Reading the interface between an antibody Fv and a diatom GrpE homolog

The target is a GrpE protein homolog from Bacillariophyta, possibly one domain of it: MLDALDNFDRAFGSVEAESDFEKEVEAKYKAAYDLILETFKKLGVEQVETVGVEFDYEFHQAVMQKPSEEYEEGIVCEELAKGFKLNDQLIRAAMVVVAV

The starting design is an antibody Fv: VH: EVQLQESGPSLVKPSQTLSLTCSVTGDSISRDLWSWIRKFPGNKLEYMGYILSEIEPYYHPSLKSRISITRDTSKNQYYLQLNSVTTEDTATYYCARISDDYWGQGTSVTVSS VL: DIVLTQSPATLSVTPGDSVSLSCRASQSVLFFLHWYQQKSHESPRLLIKYAKKLNSGIPSRFSGSGSGTDFTLSINSVETEDFGMYFCQQLLDPHKTFGGGTKLEIK

All structures and binding outcomes here are computed, not measured. Binder residues are marked HC (heavy chain) or LC (light chain), and unmarked residues belong to the target. Numbering is sequential along each chain.

The heavy chain meets a charged helix, with HC R31 pairing with D6 while lying near the similarly charged R92. Along the target's strands and loops, HC L33 touches V63 and HC S99 hydrogen-bonds to Q61. The light chain sets the rings of LC F31, LC F32 and LC Y50 around F55. This design is the first baseline, the best so far, on which substitutions are made.

1. Here HC S30T, LC K53H and LC L92R are predicted to raise binding. LC H53 gives up the lysine's salt bridge to E58 but hydrogen-bonds to Y57. In CDR-L3, the leucine beside Q65 becomes an arginine that pairs with E73 and reaches V100, while HC T30 only grazes R10. The new polar contacts may outweigh the lost one. All three substitutions carry forward.

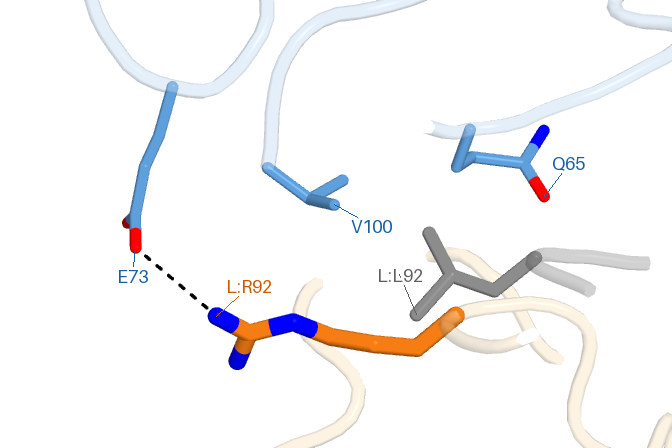
LC L92R near Q65, E73 and V100, with the old side chain gray, the new one orange and target residues blue. Only one of the repeated predictions is pictured each time, with dashes for its possible hydrogen bonds; the text counts only contacts that most of the models share.

2. Next come HC L33I, HC Y50S and LC Y50R. This binder is predicted to bind far more weakly than the baseline, and it cannot be placed reliably. In the baseline, LC Y50 of CDR-L2 lies against F55, Y57 and A62 and hydrogen-bonds to the A62 backbone. A flexible, charged arginine probably suits that aromatic patch poorly, though the heavy-chain substitutions may contribute.

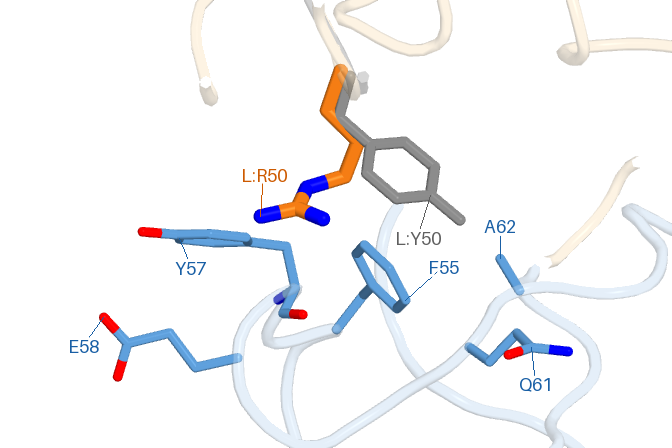
LC Y50R, laid onto the earlier design's pose, near F55, Y57 and A62.

3. With LC L30Y, LC F31L, LC Y50L and LC L91W in place, predicted engagement is far worse, and the pose is uncertain. Two rings that met F55 become leucines, while larger rings arrive beside E73 and Q65. Either lost aromatic contact or crowding could be responsible.

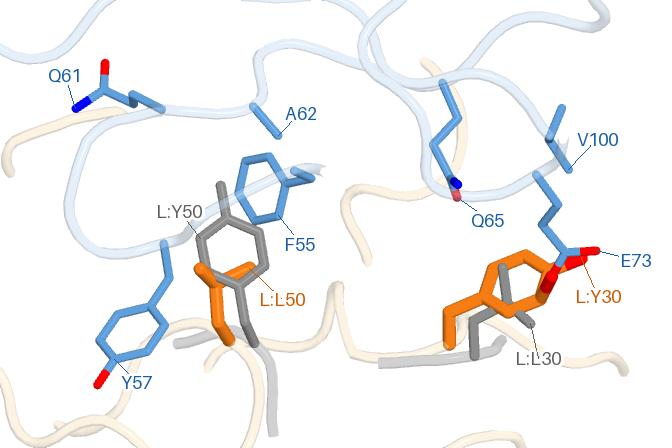
LC Y50L and LC L30Y near F55, Y57, Q65 and E73.

4. Here HC S99G, LC L91I, LC P94Q and LC K96R raise predicted binding. In CDR-L3, LC Q94 gains contact with M64, LC R96 hydrogen-bonds to the V63 backbone, and LC I91 brushes A62 and Q65. The pose shifts: HC L52 meets L80, and LC R92 leaves E73. HC G99 loses the serine's hydrogen bond to Q61, but the HC I98 backbone supplies another. The gain may come from this overall refitting, and the design becomes the baseline.

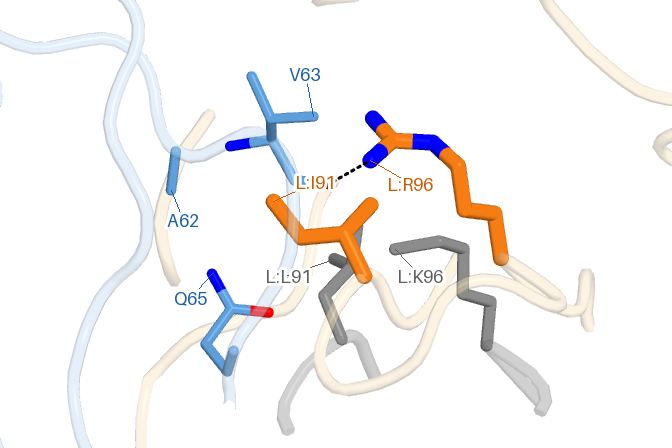
LC K96R and LC L91I beside A62, V63 and Q65.

5. The next design has HC D32I, HC S53W, LC F32W and LC Y50L. Its predicted binding is far weaker than the baseline's. HC I32 gains contact with M95, HC W53 with R10, and LC W32 with F55. However, LC L50 touches only F55, losing Y57, A62 and the backbone hydrogen bond. Added hydrophobic bulk apparently cannot make up for those losses.

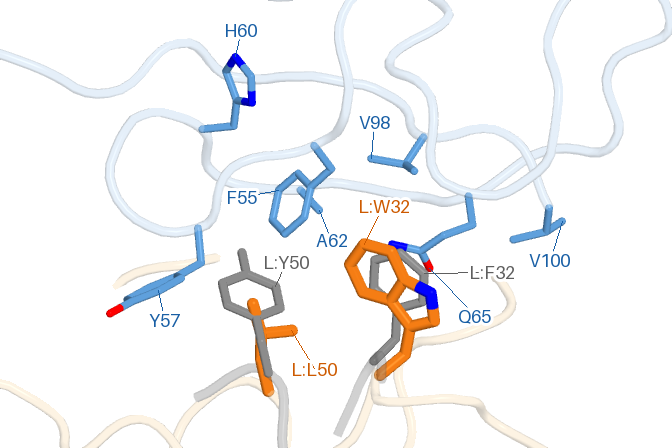
LC F32W and LC Y50L among F55, Y57, A62 and V98.

6. With HC L33I, HC I98Y and LC R96T in place, the target is predicted to be engaged less well. HC I33 still meets V63 and M95, and HC Y98 keeps the backbone bond to Q61. The clearest loss is the hydrogen bond to V63, which the short LC T96 probably cannot reach.

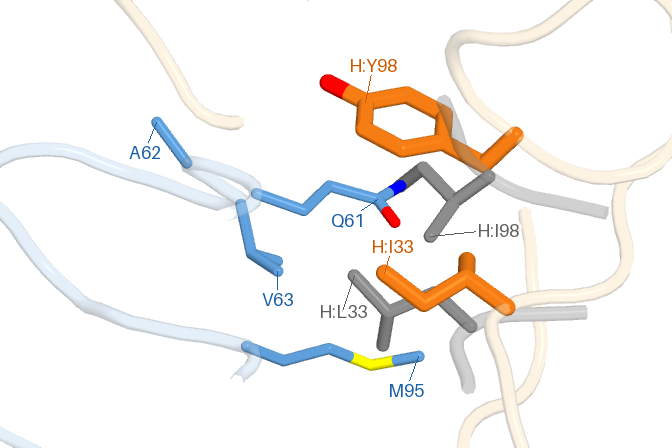
HC L33I and HC I98Y near Q61, V63 and M95.

7. Here HC T30K, HC G99D, LC F31Y and LC R96K sharply lower predicted binding. LC Y31 stays against F55, LC K96 keeps the V63 bond, and HC K30 skims N7. HC D99 hydrogen-bonds to Q61, but the HC I98 backbone bond disappears, as does LC Y50's packing against A62. These modest changes do not readily explain so large a drop.

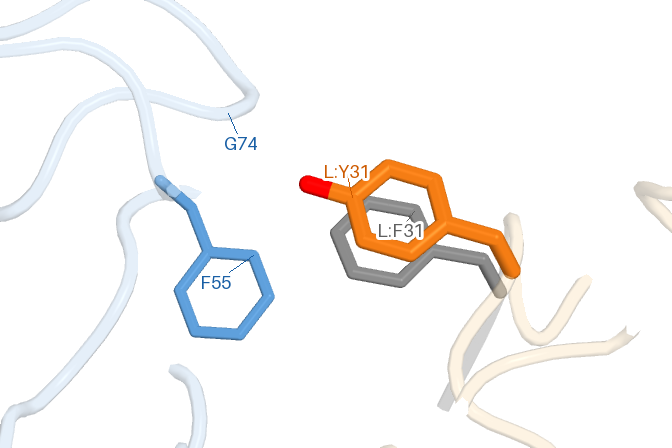
LC F31Y beside F55 and G74.

8. HC L33F, HC S53Y and LC F32H come next. This binder is expected to bind far more weakly, and it has no dependable pose. In CDR-L1, LC F32 rested against A62, Q65 and V98, a partly nonpolar surface that may suit histidine less well. A phenylalanine at HC 33 could also crowd V63 and M95.

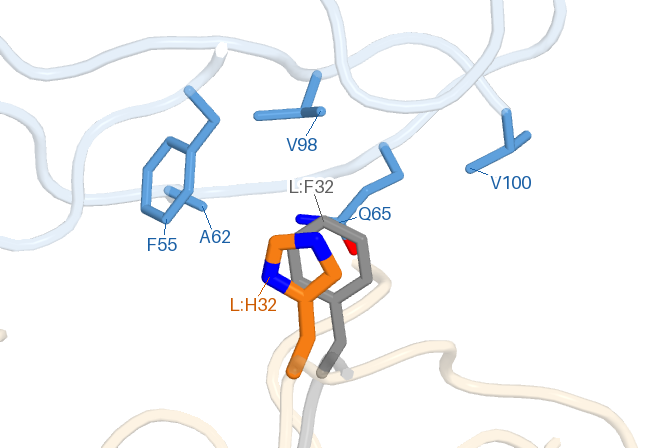
LC F32H near F55, A62, Q65 and V98.

9. With HC R31Y, LC L30I, LC F32Y and LC Y50N in place, modelled engagement is far worse, and the placement is unresolved. Asparagine lacks the ring that covered F55 and Y57, and LC Y32 may push a hydroxyl into nonpolar surroundings. The effects of the other two substitutions, near the helix and V100, cannot be separated out.

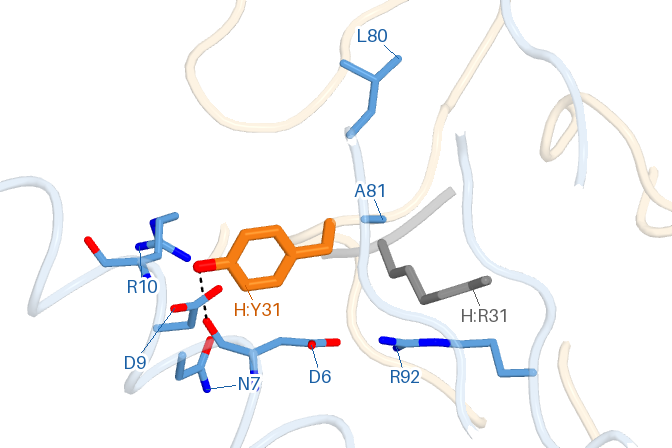
HC R31Y near D6, R10 and R92.

10. Here HC S28L, HC L33T, HC L52D and LC Y50E greatly lower predicted binding, leaving no trustworthy pose. Carboxylates replace the side chains that met L80 and the F55 patch, and HC T33 offers V63 and M95 less nonpolar surface. Burying unpaired charges is usually costly and may be so here.

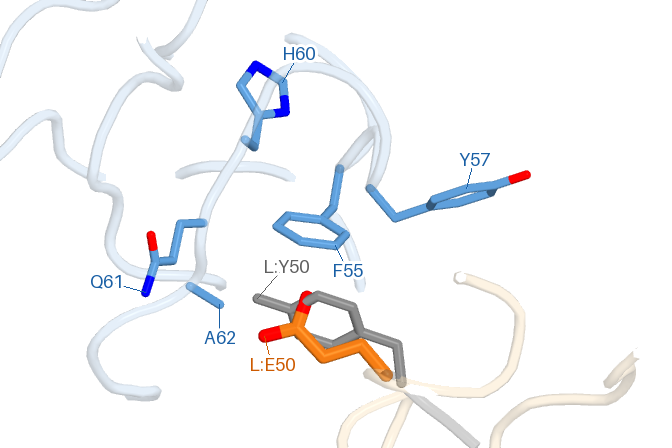
LC Y50E near F55, Y57 and A62.

11. Now consider HC R31S, HC D32G, LC V29I and LC L30S. This binder is predicted to bind about as strongly as the baseline, which stays. Shrinking HC R31 in CDR-H1 removes a positive charge near R92 but loosens contact with D6, while HC G32 still brushes M95. LC S30 gives up V100, LC I29 grazes Q65, and LC R92 gains a backbone-to-backbone hydrogen bond with Q65. Gains and losses seem to cancel.

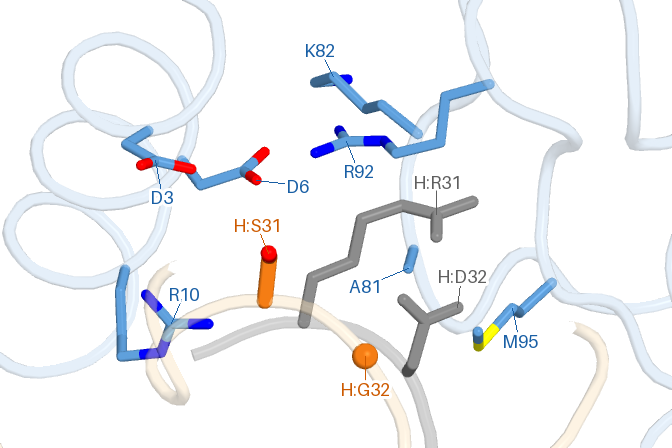
HC R31S and HC D32G near D6, R92 and M95.

12. With HC L33Q, HC L52Y, LC Y50W and LC R92D in place, predicted engagement is far worse, with no reliable structure. Tryptophan is aromatic but may not reproduce tyrosine's fit and hydrogen bond at A62. The design also puts a polar group by M95, a larger ring by L80 and an acid near E73, so the cause is unclear.

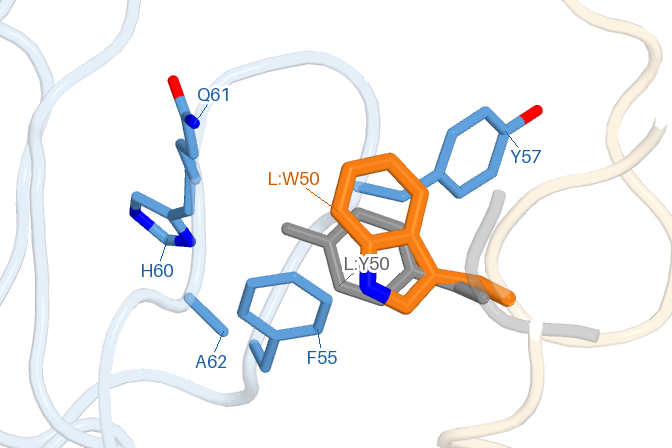
LC Y50W near F55, Y57 and A62.

13. Here HC L33I, LC R92T, LC Q94M and LC R96S lower predicted binding by a large margin. HC I33 preserves its contacts, but CDR-L3 loosens: LC T92 loses V100, LC M94 leaves M64, and LC S96 no longer bonds to V63. As in design 6, a short residue at LC 96 accompanies the decline, suggesting that reach matters.

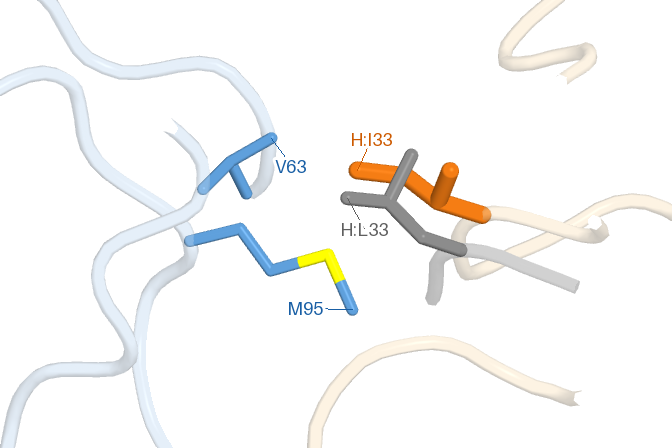
HC L33I beside V63 and M95.

14. This design combines HC R31S, HC D32G, HC I98E and LC L30S. It is predicted to bind more strongly and becomes the baseline. HC S31 contacts R92 without charge repulsion, and HC G32 stays near M95. LC S30 and LC R92 leave V100, but LC R92 makes the Q65 backbone bond, LC F32 meets F55 and LC I91 meets A62. Compared with design 11, it adds HC I98E and omits LC V29I, so either difference could matter. HC E98 simply keeps the backbone bond to Q61, which does not explain the gain.

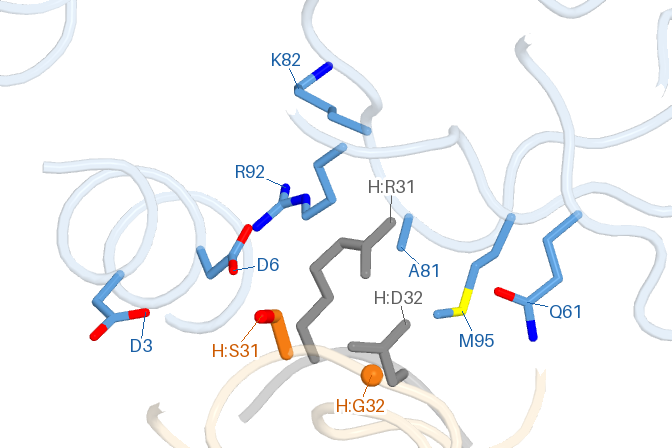
HC R31S and HC D32G near D3, D6, R92 and M95.

15. With HC L52F, HC E54Y, LC F32N and LC R92D in place, the target is predicted to be engaged far less well. HC F52 adds contact with V63, but HC Y54 forfeits the salt bridge to R10. LC N32 loses the ring's contacts with F55, A62, Q65 and V98, and LC D92 loses the Q65 backbone bond. Losses on both chains probably outweigh the gain.

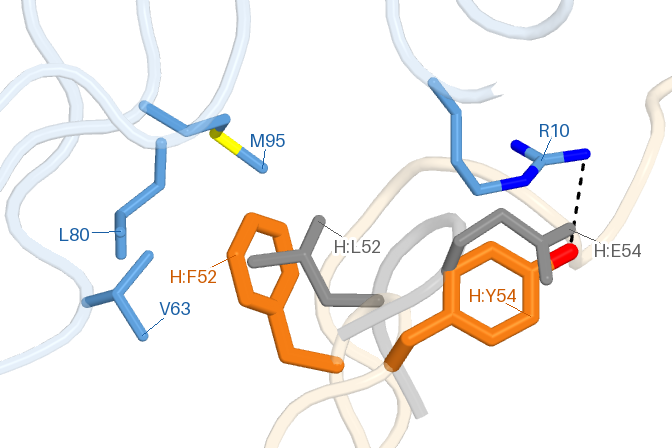
HC L52F and HC E54Y near R10, V63, L80 and M95.

The best overall is design 14, which keeps the substitutions of designs 1 and 4. It is predicted to bind far better than the start, with moderate confidence in its interface: VH: EVQLQESGPSLVKPSQTLSLTCSVTGDSITSGLWSWIRKFPGNKLEYMGYILSEIEPYYHPSLKSRISITRDTSKNQYYLQLNSVTTEDTATYYCAREGDDYWGQGTSVTVSS VL: DIVLTQSPATLSVTPGDSVSLSCRASQSVSFFLHWYQQKSHESPRLLIKYAKHLNSGIPSRFSGSGSGTDFTLSINSVETEDFGMYFCQQIRDQHRTFGGGTKLEIK

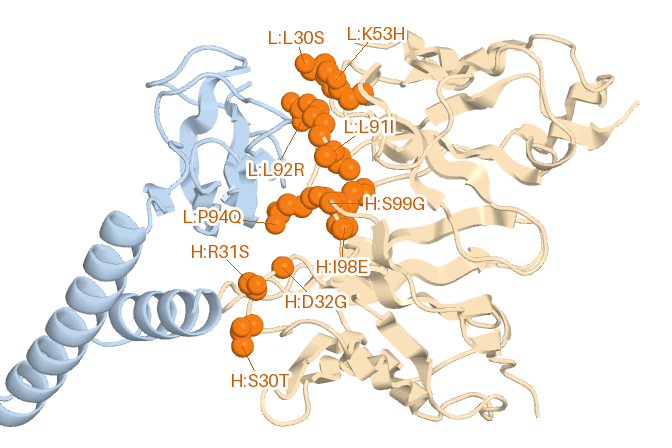
The final complex, with the target pale blue, the binder pale orange and side chains that differ from the start as orange spheres.

The predictions favor aromatic cover of the surface formed by F55, Y57, A62 and V98, supplied by LC F31, LC F32 and LC Y50. Every design replacing one of these fares far worse, although each also carries other substitutions. Along the Q61 to Q65 stretch, they favor hydrogen bonds from LC Y50, a long donor such as LC R96, and the backbones of HC E98 and LC R92, with LC Q94 against M64.

On the heavy chain, the favored design sets leucines at HC 33 and HC 52 against the nonpolar patch of M95 and L80. It offers small hydroxyl side chains at HC 28 and HC 30 to D3, an acid at HC 54 to R10, and a small neutral HC S31 to R92. The predictions argue against burying charge on the nonpolar patches, shortening LC 96, or trading established hydrogen bonds for extra bulk.